The binder covered a surface made mostly of loops on a tautomerase family enzyme from Pseudomonadota. The site took in the target's N-terminus, a helix end running into a partly nonpolar, partly acidic loop, and a neighbouring polar region with basic side chains. The starting design, an 85-residue helical minibinder, met it mainly with its second and third helices.

Target sequence: MPFTRIALREGKSAEYRRALSEGVHCALQHAFAVPVDDIFMTVTEHSADNFFYGRDYLGIARSDDLVMIQITANNTRTLEQKRELYRLIADQLAQRPGVRREDVFVSLVEVLKEDWSFGNGIAQYVS

Starting design: SKYEKEVLKEVLEIQRKAAKNVDSRKEAIEIFLEVYDKLKALGLDKLAIKLYDIFQDNSDDYKKAFYNQAKALKKFMKEEYGYED

Predicted structure:
């Protein structure tokens, strides 16, 4: 069960934003075994005045096309699966919609199953 | 329900074979996603979610994941249909 937030600069088409969501979901399916219907994502657009980042931090040259991706997921995955996730996200987004690998920023936030309520004010994993 | 039983028996056999024979993470994930889809198609959402939970909890040993899924499925089939193996 992942919850994903995708942030980018305004000005991309709806098709571009859909491709971001679909590419990240595909990576989650094949790296984290996330079923196709287990999808919870937001894509948010920001003006240049609301979107700040290190254009060269760690020697990685980032452009105006930077996509920052935060994924909240259960803490049940190995380091190797996390590496596979990061690789697959970069691969998927490079293919469609064509984001440079340097412009794919991923932060994985691990949580416990008790940290979820999927609706109705219930912790479904621990009920 | 006769159709449901037949699908569940097929799933159980898939899981038992995978518990013995699966040799890659990619193959294991593909098999699990197929199992999940079959259960969802039967309207067995709670069971599908339970098997998904077992799979993600055993991400370091997918043979163990399938073994534990097979146990859970067999228990469900015994409770719902009186299945004996």
């Amino acid at each position: 069960m992942p919850f994903t937030r995708i942030a980018l600069r305004e000005g991309k088409s709806a098709e571009y934003r859909r491709a971001l969501s679909e590419g990240v979901h595909c990576a989650l399916q094949h790296a984290f075994a996330v079923p196709v219907d287990d999808i919870f994502m937001t894509v948010t657009e920001h003006s240049a005045d609301n979107f700040f980042y290190g254009r060269d931090y760690l020697g990685i040259a980032r452009s105006d096309d930077l996509v920052m991706i935060q994924i909240t997921a259960n803490n049940t995955r190995t380091l190797e699966q996390k590496r596979e996730l990061y690789r697959l996200i970069a691969d998927q987004l490079a293919q469609r919609p064509g984001v440079r690998r340097e412009d794919v920023f991923v932060s994985l936030v691990e949580v416990l199953k008790e940290d979820w309520s999927f609706g109705n004010g219930i912790a479904q994993y621990v009920s | 329900s006769k159709y449901e039983k037949e699908v569940l028996k097929e799933v159980l056999e898939i899981q038992r074979k995978a518990a013995k024979n699966v040799d890659s993470r990619k193959e294991a994930i593909e098999i699990f996603l197929e199992v999940y889809d079959k259960l969802k198609a039967l309207g067995l959402d709670k069971l599908a979610i339970k098997l998904y939970d077992i799979f993600q909890d055993n991400s370091d040993d997918y043979k163990k994941a399938f073994y534990n899924q097979a146990k859970a499925l067999k228990k469900f089939m015994k409770e719902e249909y009186g299945y004996e193996d």

Every structure and effect reported here came from computational prediction, and none was measured.

## Candidate 1: L33F and Y36F

On the binder's second helix, Leu33 lay against target Ala33, while Tyr36 rested on target Pro35 and Asp37 and hydrogen-bonded to the latter. The complex with the L33F and Y36F variant was predicted to be far weaker than the starting one, which remained the working design.

Phe33 reached further, adding target Gln29 and Val34, but Phe36 kept only Pro35. Removing the hydroxyl that served Asp37 was a plausible cost, although the two mutations were not separated.

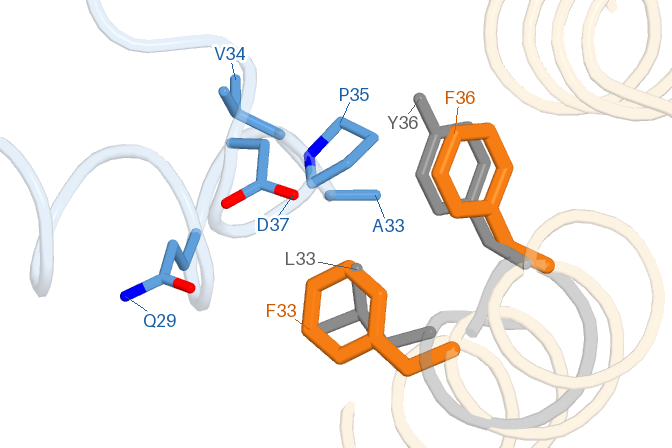
L33F and Y36F beside target Gln29, Ala33, Val34, Pro35 and Asp37, with old side chains gray, new ones orange and target residues blue. Here and below, any dashes link polar atoms that lie close in one sampled model; the discussion ignores those that don't recur across predictions.

## Candidate 2: I49F

Ile49, on the binder's third helix, had no steady contact with the target. Computed scoring placed I49F above the working design, and it was carried forward.

Phe49 settled against target Phe118 and Tyr125, and binder Gln56 made added contact with target Thr76 and Lys113. The longer, flat side chain probably reached an aromatic patch that isoleucine could not.

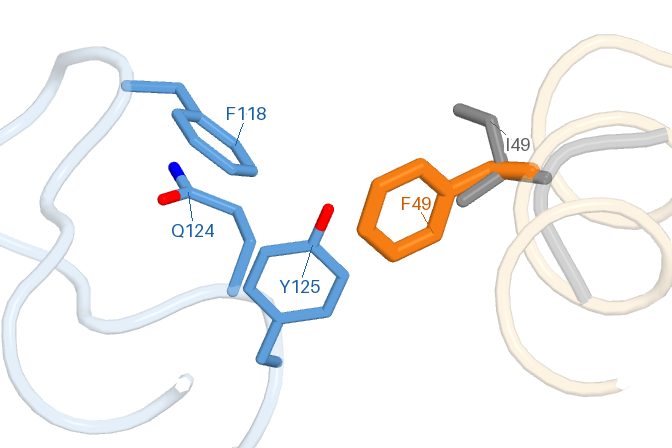
I49F with target Phe118, Gln124 and Tyr125.

## Candidate 3: R25Q, F49H and D60A

Binder Arg25, on the second helix, now formed a salt bridge with target Glu80 and touched Glu84, though it sat near the like-charged Arg87. Phe49 held the aromatic patch, and the binder's loop residue Asp60 grazed target Thr78. With R25Q, F49H and D60A, predicted recognition of the target was poorer than in the working design, and the set was dropped.

Gln25 hydrogen-bonded to target Gln81, Ala60 still only grazed Thr78, and the smaller, more polar His49 had no steady contact. Losing the aromatic packing may have mattered, but its share was not isolated.

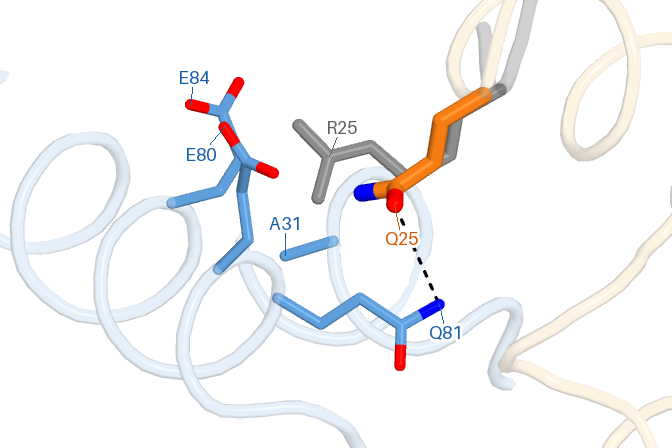
R25Q with target Ala31, Glu80, Gln81 and Glu84.

## Candidate 4: I29Y

Ile29, on the binder's second helix, sat against target His30 and Ala33. The I29Y variant was predicted to bind far less tightly than the working design and was set aside.

Tyr29 touched the whole target stretch from His30 to Ala33 and hydrogen-bonded to Gln81 and the Ala31 backbone. Meanwhile, binder Gln56 lost some of its hold on target Thr76. The ring may have shifted how the binder sat, at a cost its extra contacts did not repay.

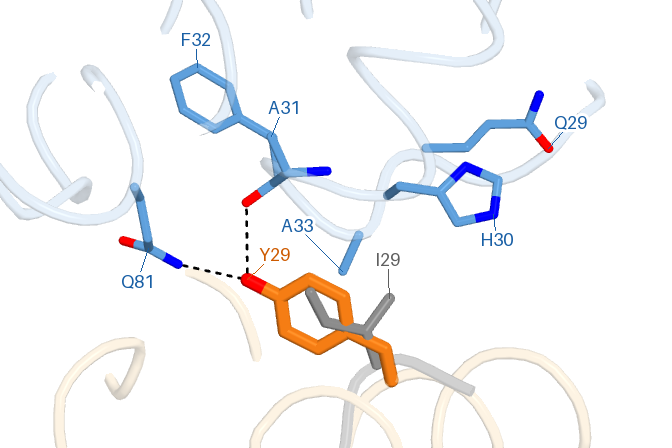
I29Y with target Gln29 through Ala33 and Gln81.

## Candidate 5: A19S, L33H and Q56E

Binder Ala19, on the first helix, had no steady target contact, and Leu33 now only brushed target Gln29 and Ala33 through Pro35. Gln56, on the third helix, hydrogen-bonded to target Asn74, Thr76, Arg77 and Tyr125 and lay against Lys113. Scoring of A19S, L33H and Q56E predicted an improvement, and all three entered the working design.

Glu56 formed salt bridges with Arg77 and Lys113 and a hydrogen bond to the backbone of target Met1. His33 packed against Gln29 and Ala33 and bonded to the Ala33 and Val34 backbone, while Ser19 stayed out of contact. An acid between basic residues and a polar ring beside exposed backbone both made chemical sense, but neither could be credited alone.

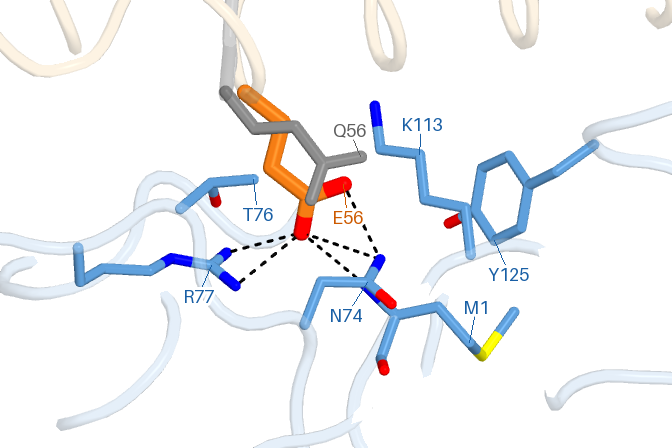
Q56E with target Met1, Asn74, Thr76, Arg77, Lys113 and Tyr125.

## Candidate 6: I29L

Binder Ile29 by now touched only target Ala33. In the I29L variant, modelled recognition fell far below that of the working design, so isoleucine stayed.

Leu29 added target His30, but binder His33 traded its backbone bonds to target Ala33 and Val34 for one to Gln29, and binder Asp53 lost its packing against target Lys113. Since leucine and isoleucine are the same size, the position appeared sensitive to side-chain shape.

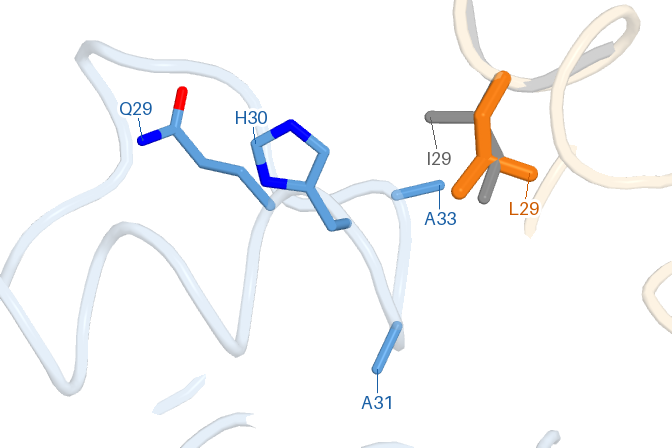
I29L with target Gln29, His30, Ala31 and Ala33.

## Candidate 7: L39V

Leu39, on the binder's second helix, made no steady target contact. The L39V variant was expected to bind about as tightly as the working design, which was left unchanged.

Val39 also stayed clear of the target, and the only loss was the packing of binder Asp53 against target Lys113. Away from the interface, a smaller nonpolar residue seemed tolerable here.

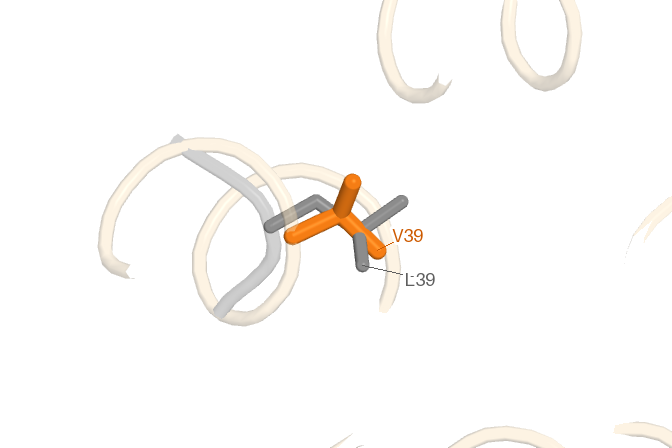
L39V, with no target residue close enough to be drawn.

## Candidate 8: I14T and R25N

Ile14, on the binder's first helix, had no steady target contact, while Arg25 now touched target Gln81 and hydrogen-bonded to the Ala31 backbone. Computed scoring put I14T with R25N above the working design, and both were kept.

Neither new residue made steady contact. Binder Glu56 gained packing against target Lys113 and a hydrogen bond to Tyr125, and binder His33 moved its backbone bonding to target Gln29. These indirect changes did not clearly explain the gain, though Arg25 was evidently dispensable.

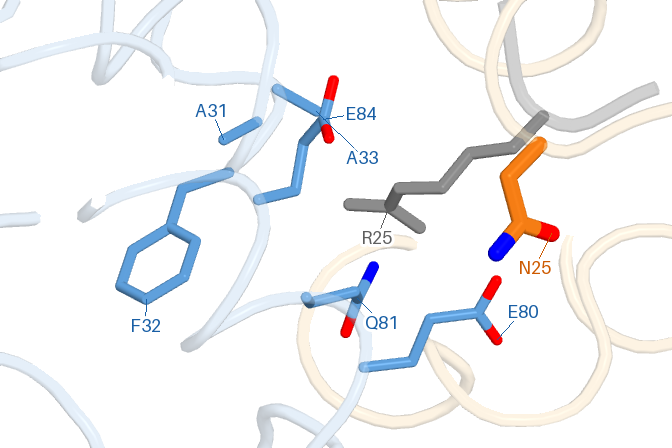
R25N with target Ala31, Phe32, Ala33, Glu80, Gln81 and Glu84.

## Candidate 9: D53L

Asp53, on the binder's third helix, lay against target Lys113 and Tyr125, holding the lysine through a salt bridge and a backbone hydrogen bond. Predicted recognition was poorer for D53L than for the working design, and it was not adopted.

Leu53 kept the packing but lost the polar links, and binder Glu56 lost bonds to target Met1 and Thr76. Lys113 seemed to need a charged partner here, which nonpolar bulk could not replace.

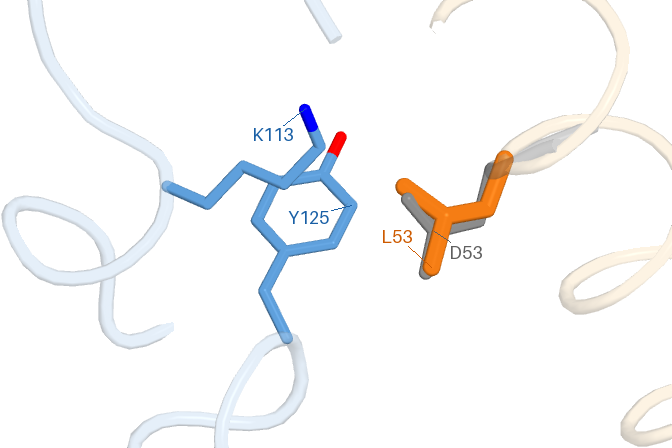
D53L with target Lys113 and Tyr125.

## Candidate 10: I29L and E56D

Binder Ile29 rested on target Ala33, and Glu56 linked target Met1, Asn74, Thr76, Arg77, Lys113 and Tyr125. The complex with I29L and E56D was predicted to be much weaker, and the working design stood.

Leu29 again added target His30. The shorter Asp56 kept its salt bridges but no longer bonded to Met1 or Tyr125. Because I29L had already caused a large drop alone, the cost of shortening the acid remained uncertain.

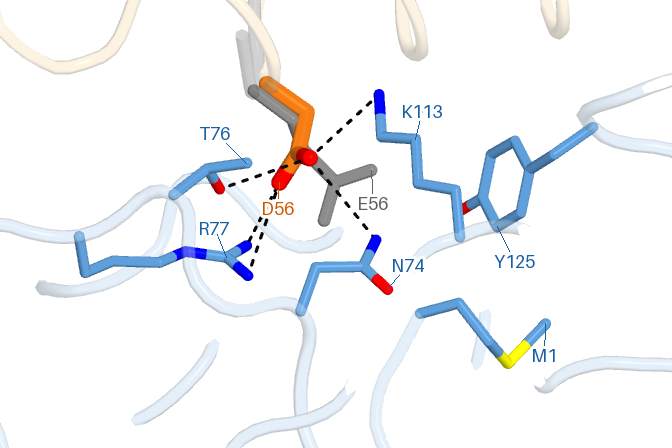
E56D with target Met1, Asn74, Thr76, Arg77, Lys113 and Tyr125.

## Candidate 11: D53V and F55V

Binder Asp53 paired with target Lys113 and touched Tyr125, while Phe55, on the same helix, lay against target Ala33. Scoring of D53V with F55V placed predicted binding below the working design, so neither was kept.

Val53 touched only Tyr125, and Val55 hardly reached Ala33. Binder Glu56 also lost its salt bridge to Lys113, and binder Tyr52 moved a hydrogen bond from target Asp38 to Arg77. Weaker charge pairing and thinner packing could both have contributed.

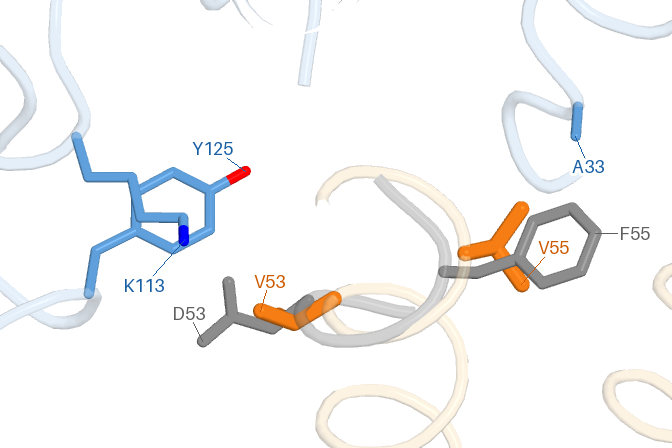
D53V and F55V with target Ala33, Lys113 and Tyr125.

## Candidate 12: I29V, Y52H and E56N

Binder Ile29 touched target Ala33, and Glu56 held its polar network around target Arg77 and Lys113. Tyr52, on the third helix, lay on target Val34, Pro35 and Asp38 and hydrogen-bonded to Asp38 and the Met1 backbone. With I29V, Y52H and E56N, computed recognition was far poorer than in the working design, and the set was discarded.

Val29 touched target His30 and Ala33. His52 kept Pro35 and bonded to the Ala33 backbone but lost Met1 and Asp38, and neutral Asn56 retained only a backbone bond to target Thr76. The shorter side chains probably dismantled the polar centre of the interface, though blame could not be divided.

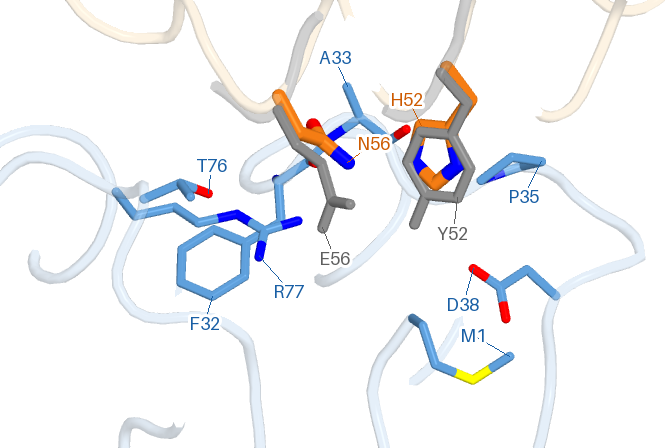
E56N and Y52H with target Met1, Phe32, Ala33, Pro35, Asp38, Thr76 and Arg77.

## Candidate 13: H33F, F49M and D57Y

Binder His33 touched target Gln29 and Ala33 and bonded to the Gln29 backbone. Phe49 covered target Phe118, Gln124 and Tyr125, and Asp57, on the third helix, formed a salt bridge with target Lys113. The variant with H33F, F49M and D57Y was predicted to bind far less tightly than the working design and went no further.

Phe33 added target Val34 and Pro35 but lost the hydrogen bond. Met49 only skimmed Tyr125, and Tyr57 lay against target Thr76 and Lys113 without a charge to pair. Each gave up an interaction, so the losses may have added up.

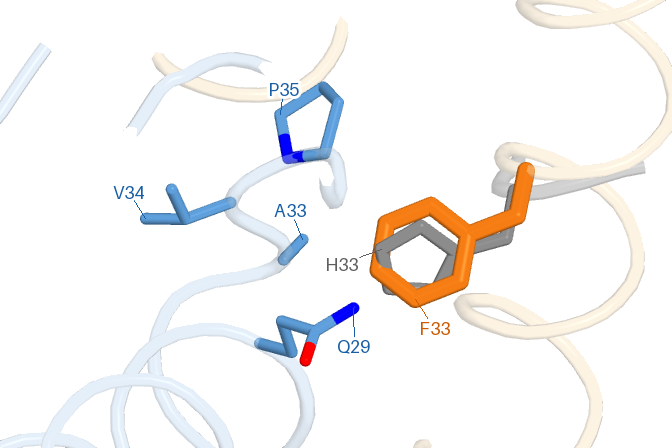
H33F with target Gln29, Ala33, Val34 and Pro35.

## Candidate 14: H33F and D53V

Binder His33 bonded to the backbone of target Gln29, and Asp53 paired with target Lys113. Computed scoring put H33F with D53V below the working design, which was retained.

Phe33 again exchanged its hydrogen bond for broader packing. Val53 touched only target Tyr125, and binder Glu56 lost its links to Lys113 and Tyr125. Both D53V candidates had thus broken the neighbouring salt bridge too, suggesting that Asp53 helped position the lysine.

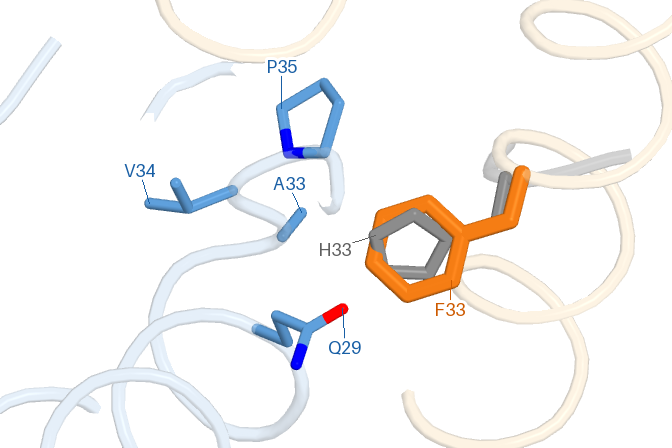
H33F with target Gln29, Ala33, Val34 and Pro35.

## Candidate 15: F32N, Y36R and F55M

Phe32, on the binder's second helix, brushed target Ala33 and Pro35. Tyr36 lay on target Pro35 and bonded to Asp37, and Phe55 touched Ala33. With F32N, Y36R and F55M, predicted recognition was far poorer than in the working design, and none was kept.

The binder could not be placed reliably, so no new contacts could be read. Removing three aromatic rings may have disturbed both the cover over this loop and the binder's own packing.

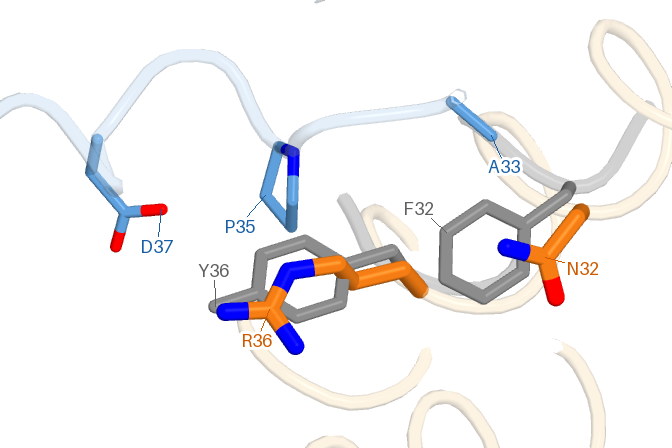
Y36R and F32N with target Ala33, Pro35 and Asp37.

## Candidate 16: I29M, Y36R and Y52F

Binder Ile29 touched target Ala33, while Tyr36 and Tyr52 both lay on target Pro35 and bonded to Asp37 and Asp38, respectively. The complex with I29M, Y36R and Y52F was predicted to be far weaker, leaving the working design unchanged.

Again no dependable binding arrangement emerged. The loss of both tyrosine hydroxyls and of the isoleucine's shape were plausible causes that contacts could not confirm.

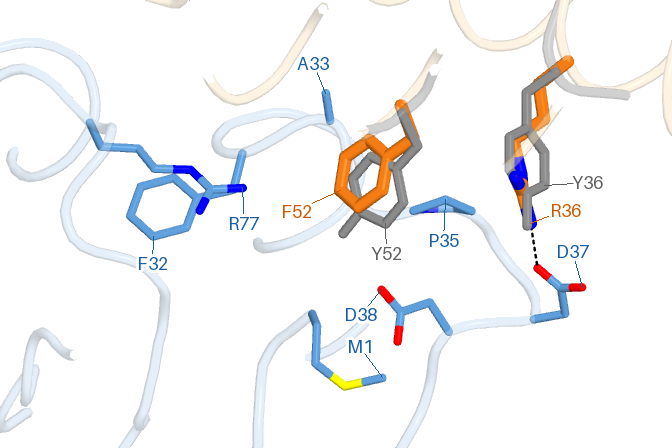
Y52F and Y36R with target Met1, Phe32, Ala33, Pro35, Asp37, Asp38 and Arg77.

## The final design and what the predictions favored

The best design was candidate 8, carrying I14T, A19S, R25N, L33H, I49F and Q56E. Its interface was confidently modelled, and its predicted binding was far better than that of the start.

Final design: SKYEKEVLKEVLETQRKASKNVDSNKEAIEIFHEVYDKLKALGLDKLAFKLYDIFEDNSDDYKKAFYNQAKALKKFMKEEYGYED

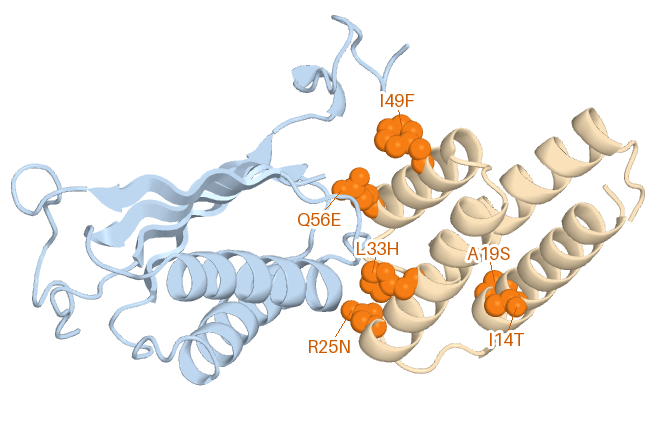
The whole final complex, with the target pale blue, the binder pale orange and side chains that differ from the start as orange spheres.

The clearest preferences came from single mutations. The predictions favored phenylalanine at binder position 49 against target Phe118 and Tyr125, isoleucine at 29 against target Ala33, and aspartate at 53 beside target Lys113.

With evidence only from combined mutations, they also favored binder Glu56 between target Arg77 and Lys113, Asp57 beside Lys113, His33 along the target backbone near Gln29, and Phe55 on target Ala33. Binder Tyr36 and Tyr52 supplied rings for target Pro35 and hydroxyls for Asp37 and Asp38. Binder Lys40 paired with Asp37, and Ser59 and Tyr62 bonded to target Gln81, but these were never varied. Binder positions 14, 19, 25 and 39 needed no steady contact.

The predictions argued against replacing the binder's Ile29, even with leucine, against removing acids near the target's Lys113, and against stripping aromatic rings or tyrosine hydroxyls from the interface. Bulk that merely touched more of the target was no substitute for matching shape and charge.